# Fitting a helical minibinder to endoribonuclease YbeY

How does a small protein grip a surface that is both oily and charged? This site on endoribonuclease YbeY, from Candidatus Magasanikbacteria, sets phenylalanines among acidic and basic side chains and loop backbone. A binder must cover the nonpolar patches without stranding the polar groups beside them. All structures and binding outcomes here come from computation, and none from experiment.

Target sequence: MHQQQITRQIRTFCHRCRMQNRKCQRFNTLTDCMSRCTVYVTVLPFGISKKTIQQVVFFTLKKTGHEGSVSVHCIGEKRMRGLNRLHRGVDRPTDVLSFSALEGMPPVADPDETDIGDIFIAIPVIKRQAKRFGITFRDEFYRMLVHGVLHLVGYDHEQKNDAERMFFLQESIVKKIV

Starting binder: DEEEEVDERLREIVRKLKERFSEDLARRLIGILVSAYRLALRRGLGYEDALRAAVRIVRRSKEFEDERDMLAFARIV

The binder has 77 residues; every residue named with a higher number belongs to the target. Each variant is made from, and compared with, the best design so far, called the incumbent.

## Polar contacts along the binder's helices

What happens with Lys18Ile + Arg42Leu + Arg56Leu?

Prediction: The variant ranks far worse. In the incumbent, binder Lys18 on helix 1 hydrogen-bonds to the backbone of target Gly134, Arg42 on helix 2 forms a salt bridge with target Asp95, and Arg56 on helix 3 has no consistent partner. Hydrocarbon side chains can supply neither polar interaction, a plausible cost, although the variant cannot be placed reliably on the target.

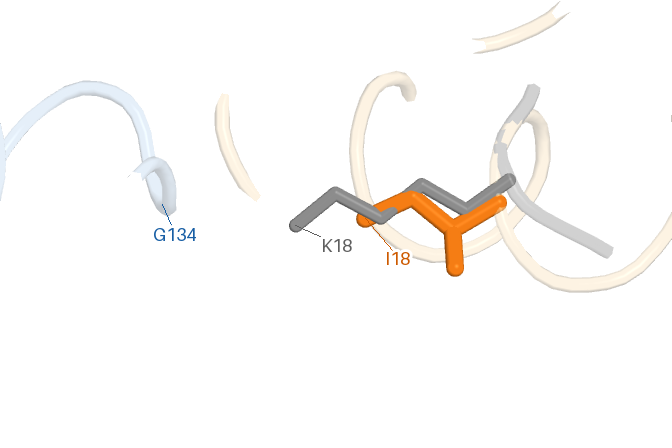
Lys18Ile is shown near target Gly134, with the old side chain gray, the new one orange and target residues blue. Only one of the repeated predictions is pictured each time, with dashes for its possible hydrogen bonds; the discussion ignores those that don't recur across predictions.

How does Lys18Ile + Arg56Val fare?

Prediction: It also underperforms badly in silico. No dependable binding arrangement emerges even with Arg42 retained. Suspicion falls on the loss of Lys18's hydrogen bond to Gly134, but both variants also put a hydrophobic residue at 56, so the causes remain entangled.

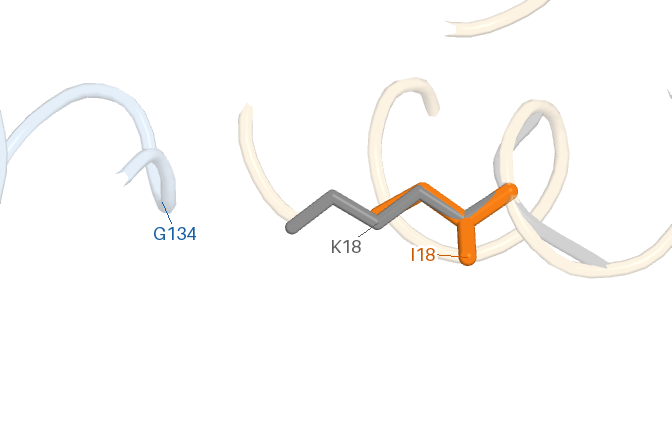
Lys18Ile is shown near target Gly134, with the variant laid onto the earlier design's pose.

What follows from Asp7Arg + Gly31Ser?

Prediction: The pair is predicted to impair binding severely. Binder Asp7, on helix 1, lies against target Arg132 and forms a salt bridge with it; arginine would turn attraction into repulsion. Gly31, on helix 2, only grazes target Arg143 and Glu171. The variant's position is uncertain, and either mutation could be responsible.

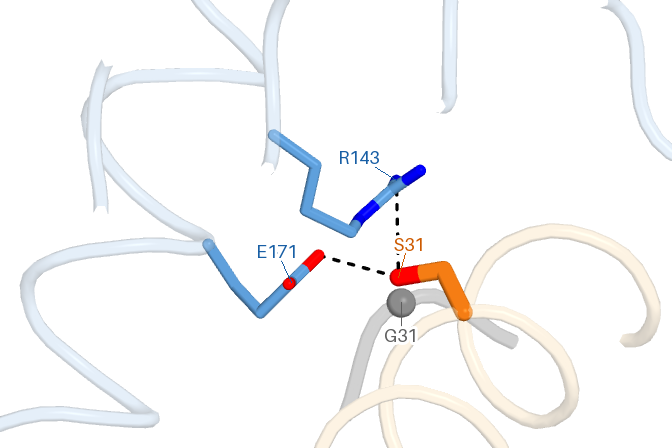
Gly31Ser is shown with target Arg143 and Glu171.

## The faces of helices 2 and 3 and their neighbors

What is the effect of Ile30Trp + Ile57Glu?

Prediction: This variant ranks worse. Binder Ile30 on helix 2 just brushes target Ile135, while Ile57 on helix 3 rests against target Glu164. Glutamate at 57 could set two negative charges side by side, and tryptophan may be awkward at 30, but there is no trustworthy complex in which to check.

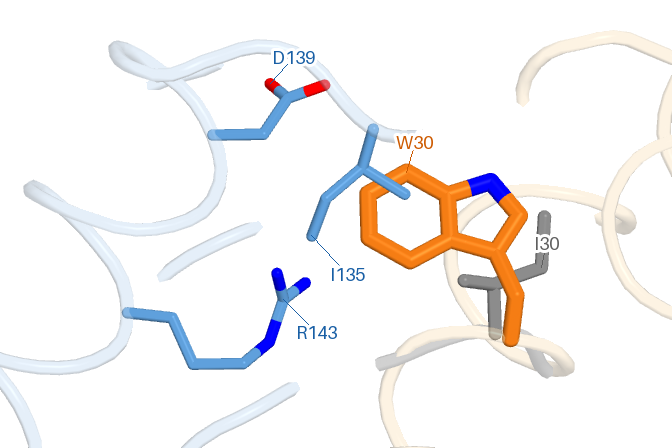
Ile30Trp is shown with target Ile135, Asp139 and Arg143.

How does Arg11Asn + Leu39Tyr + Arg42Lys compare?

Prediction: It underperforms in silico. Binder Arg11 on helix 1 hydrogen-bonds to the backbone of target Arg132 and lies along Arg132 and Phe133, a reach that asparagine probably lacks. The variant also alters Leu39, which meets target Phe167, and Arg42, the partner of Asp95. Its placement is unresolved, so tyrosine and lysine cannot be judged separately.

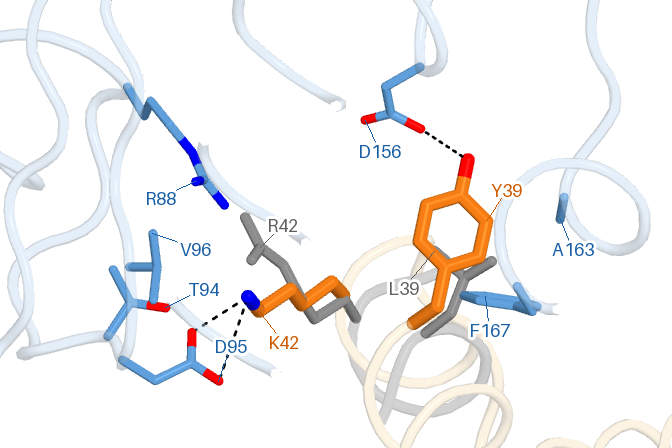
Leu39Tyr and Arg42Lys are shown with target residues including Asp95, Ala163 and Phe167.

What about Arg28Ile + Tyr37Arg + Arg56Met?

Prediction: Together they are predicted to be harmful. Binder Arg28 on helix 2 sits near the like charge of target Lys175, so removing it looks reasonable. However, Tyr37 gives up the aromatic ring that meets target Phe133, and the partnerless Arg56 turns hydrophobic. Those costs may outweigh any relief, though no reliable complex is obtained.

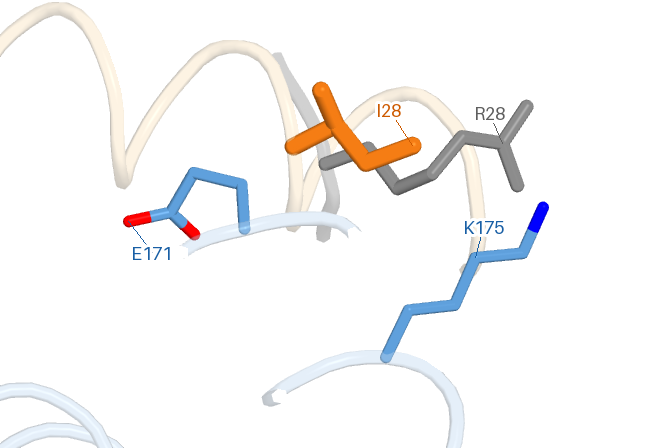
Arg28Ile is shown with target Glu171 and Lys175.

Where does Arg11His + Lys18Asn + Arg42Tyr rank?

Prediction: It ranks worse than the incumbent. The original binder side chains are long and positive, reaching the target backbone at Arg132 and Gly134 and the carboxylate of Asp95. Their replacements can form hydrogen bonds but are largely uncharged and differently shaped. Polarity alone may be insufficient, although the variant's own contacts cannot be established.

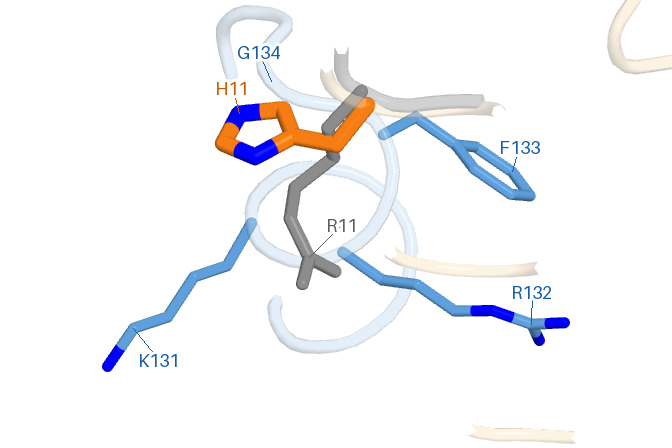
Arg11His is shown with target Lys131, Arg132, Phe133 and Gly134.

## Around target Phe167

What does Ser35Pro do?

Prediction: It is predicted to bind far more weakly. Binder Ser35, within helix 2, nestles against target Phe167 and hydrogen-bonds to Gln170. Proline lacks both the hydroxyl and the backbone NH that a helix needs. It probably removes the bond and distorts the helix, consistent with the model finding no convincing placement.

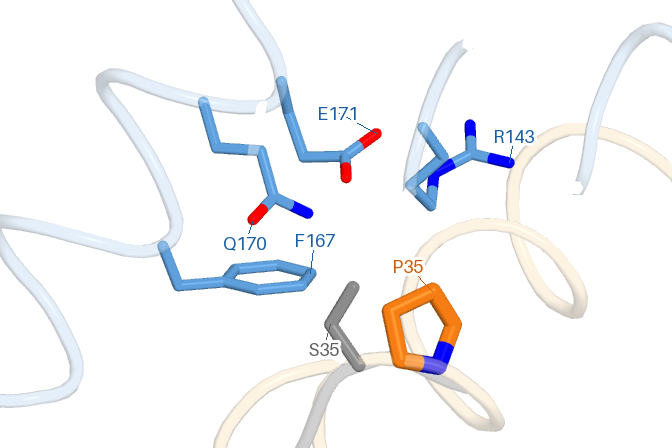
Ser35Pro is shown with target Arg143, Phe167, Gln170 and Glu171.

What does Leu39Trp do?

Prediction: It is predicted to improve binding, and becomes the incumbent. Leucine meets only target Phe167. Tryptophan keeps that contact, extends to His157, Lys160 and Ala163, and hydrogen-bonds to the His157 backbone. Its broad ring and NH donor appear to suit a nonpolar patch edged by loop backbone. Elsewhere, binder Ile32 and Ile57 gain contact with target Phe168, and Arg28 with Lys175.

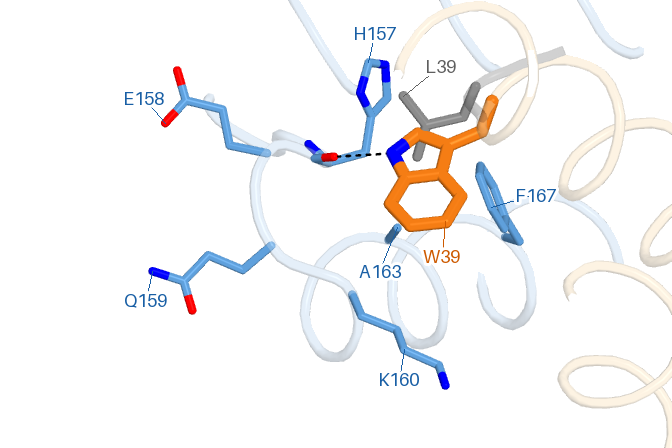
Leu39Trp is shown with target residues including His157, Lys160, Ala163 and Phe167.

## Target Phe133 and the helix bearing Glu164

What comes of Arg11Asn + Val34Ala + Tyr37His?

Prediction: The variant ranks far worse. All three original binder residues touch target Phe133, and Arg11 also engages Arg132 and Gly134. Each replacement is smaller, so the cover over the phenylalanine probably thins. The complex is too uncertain to apportion the loss.

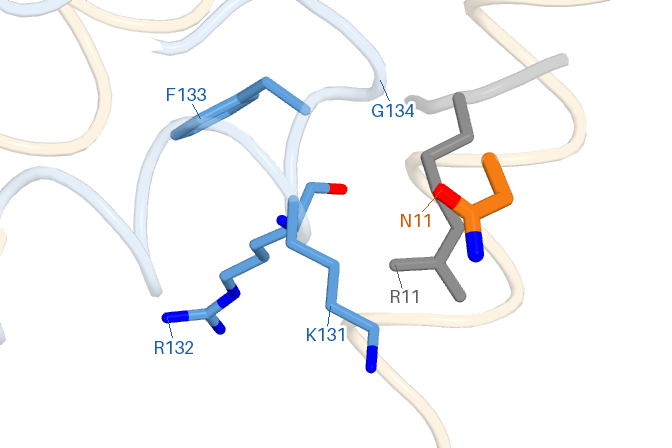
Arg11Asn is shown with target Lys131, Arg132, Phe133 and Gly134.

How does Arg28Phe + Val34Ile + Ile57Thr perform?

Prediction: It outperforms the incumbent in silico by a wide margin, and all three mutations are carried forward. Binder Phe28 lies against target Glu171, ending the like-charge encounter with Lys175. Ile34 retains Phe133 and also reaches Ile135. Thr57 preserves contact with Glu164 and Phe168 while adding a hydrogen bond to Glu164. Binder Ile32 also gains Phe167. Each mutation makes chemical sense, but none can claim the gain alone.

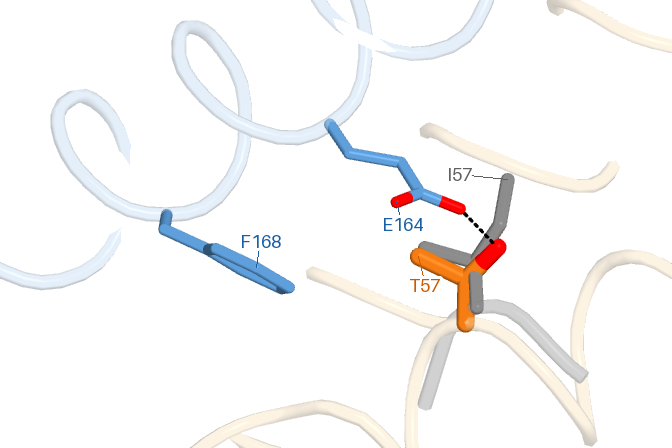
Ile57Thr is shown with target Glu164 and Phe168.

What changes with Lys18Arg + Ile30Tyr?

Prediction: The pair is predicted to be harmless, ranking about level, and is not adopted. Binder Arg18 keeps lysine's hydrogen bond to the Gly134 backbone. Where isoleucine only skimmed target Ile135, Tyr30 settles against Ile135 and Asp139 and hydrogen-bonds to the latter. These added contacts do not explain the unchanged rank.

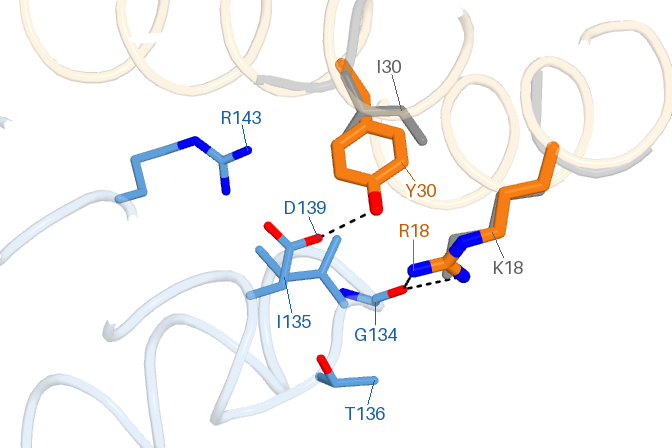
Ile30Tyr and Lys18Arg are shown with target residues including Gly134, Ile135 and Asp139.

What results from Arg11Glu + Arg27Ala?

Prediction: The variant is predicted to bind much more weakly. Binder Glu11 touches only target Gly134, losing Phe133 and the backbone bond to Arg132. On helix 2, Arg27 has a salt bridge with target Asp139 and rests against Val178, whereas alanine merely grazes Arg143 and Glu171. Both losses plausibly matter.

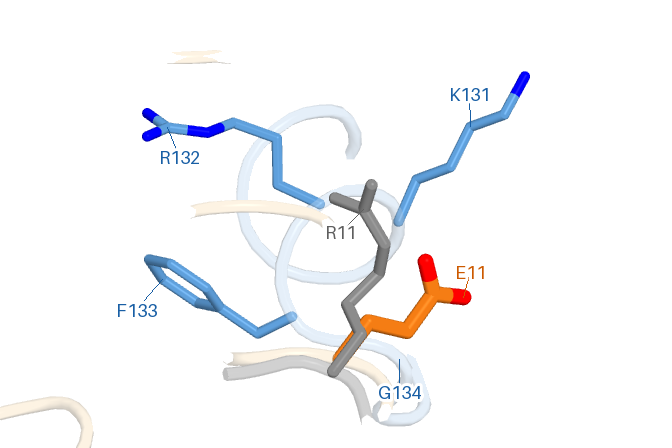
Arg11Glu is shown with target Lys131, Arg132, Phe133 and Gly134.

How does Ser35Asn + Arg60His fare?

Prediction: It ranks worse. Binder Asn35 keeps serine's contacts with target Phe167 and Gln170 and adds a hydrogen bond to Glu171. On helix 3, however, His60 finds no lasting partner, whereas Arg60 forms a salt bridge with Glu164 despite the nearby Lys160. Binder Thr57 also loses Phe168. A loosened helix 3 is a likely explanation, though asparagine may contribute.

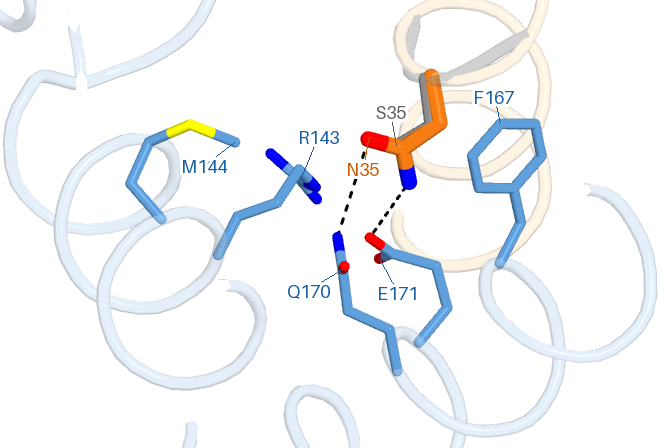
Ser35Asn is shown with target residues including Phe167, Gln170 and Glu171.

## Near target Asp139 and Glu171

What is the effect of Ile30Tyr + Arg56Gln?

Prediction: This variant ranks better and takes over as incumbent with both mutations. Binder Tyr30 again replaces a glancing touch with ring contacts to target Ile135 and Asp139 and a hydrogen bond to Asp139. Neither arginine nor glutamine at 56 engages the target consistently. Because Tyr30 gave no net gain alongside Lys18Arg, the accompanying mutation seems to matter, for reasons the contacts do not reveal.

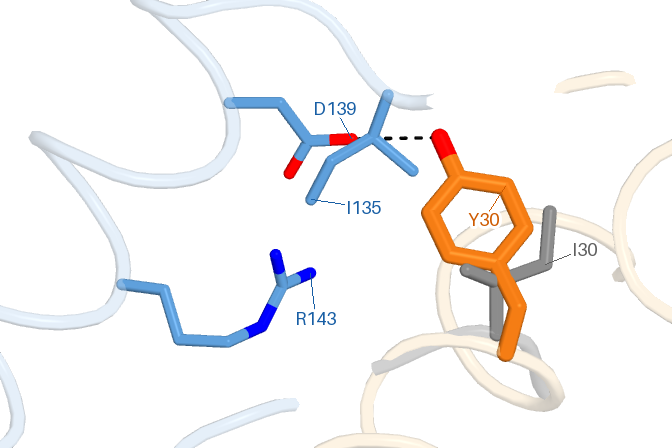
Ile30Tyr is shown with target Ile135, Asp139 and Arg143.

What does Gly31Ser do by itself?

Prediction: It is predicted to impair binding greatly. Glycine hardly meets target Arg143 and Glu171; serine hydrogen-bonds to the first and presses against the second. Binder Phe28 gains Phe168 and Tyr30 gains Phe133, including a backbone bond. But Asp7 loses its close fit against Arg132, Lys18 its bond to Gly134, and Arg27 its contact with Val178. Even this small side chain seems to shift the whole binder, which may also help explain the result for Asp7Arg + Gly31Ser.

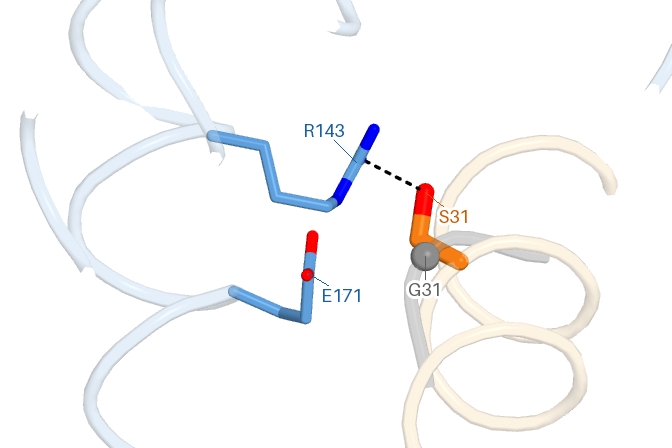
Gly31Ser is shown with target Arg143 and Glu171.

How does Phe28Lys + Leu41Met compare?

Prediction: It underperforms heavily in silico. Binder Phe28 covers target Glu171 and Ser172, while lysine lies instead against the positive Lys175. Binder Ile32 also loses Phe167. On helix 2, Leu41 only brushes target Arg132, and methionine has no regular contact. Restoring positive charge at 28 is the likelier cause, but it is not isolated.

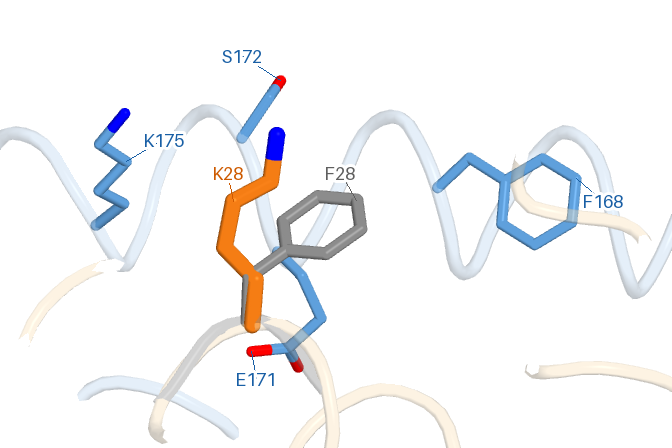
Phe28Lys is shown with target Phe168, Glu171, Ser172 and Lys175.

## The target loop at Glu158

What follows from Arg43Lys + Glu63Gln?

Prediction: The rank is essentially unchanged, and the incumbent stays. Binder Lys43 on helix 2 preserves arginine's hydrogen bond to the backbone of target Glu158 and adds a salt bridge with that residue. Glu63, in a binder loop, has only a faint contact with target Lys175, which glutamine drops. Exposed salt bridges compete with water, which may explain the lack of benefit.

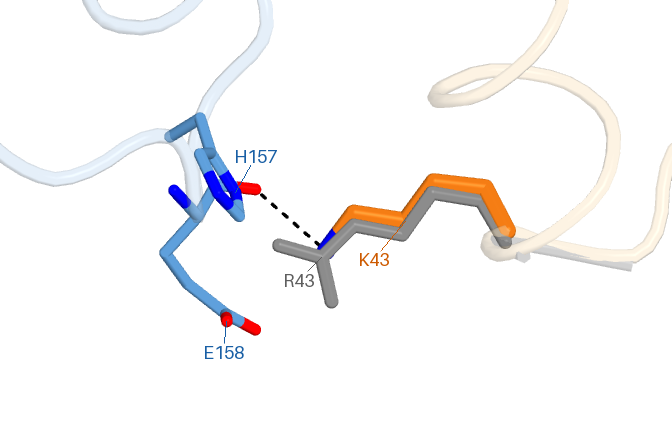
Arg43Lys is shown with target His157 and Glu158.

## What this target wants from a binder

The best design overall carries Arg28Phe + Ile30Tyr + Val34Ile + Leu39Trp + Arg56Gln + Ile57Thr. It ranks far better than the start, and its interface is modelled with confidence.

Final binder: DEEEEVDERLREIVRKLKERFSEDLARFLYGILISAYRWALRRGLGYEDALRAAVQTVRRSKEFEDERDMLAFARIV

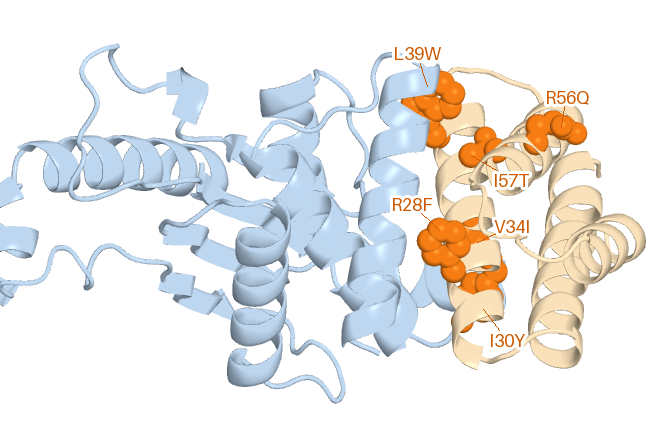
The whole final complex is shown with the target pale blue, the binder pale orange and the side chains that differ from the start as orange spheres.

The predictions favor a binder whose helix 2 covers two aromatic patches. Around target Phe167 and Phe168, they favor tryptophan at 39, the only improvement isolated by a single mutation, supported by Ile32, Ser35 and Ala36. Around target Phe133 and Ile135, they favor substantial nonpolar or aromatic side chains: Leu10, Ile34 and Tyr37. Tyr30 beside Asp139, Phe28 beside Glu171 and Thr57 beside Glu164 each improved the ranking only in combination.

Around these patches, the predictions favor keeping matched polar partners. Binder Glu3 and Asp7 pair with target Arg132, Arg27 with Asp139, Arg38 with Glu140, Arg42 with Asp95, and Arg60 with Glu164. Long, positive donors at binder positions 11, 18 and 43 reach target backbone, with either lysine or arginine apparently tolerated at 18 and 43.

The clearest predicted liabilities are proline at 35 and serine in place of Gly31. Evidence from combined mutations also argues against positive charge at 28, replacing Arg11 and thinning the cover over Phe133. An extra hydrogen bond is favored only so long as the rest of the interface stays seated.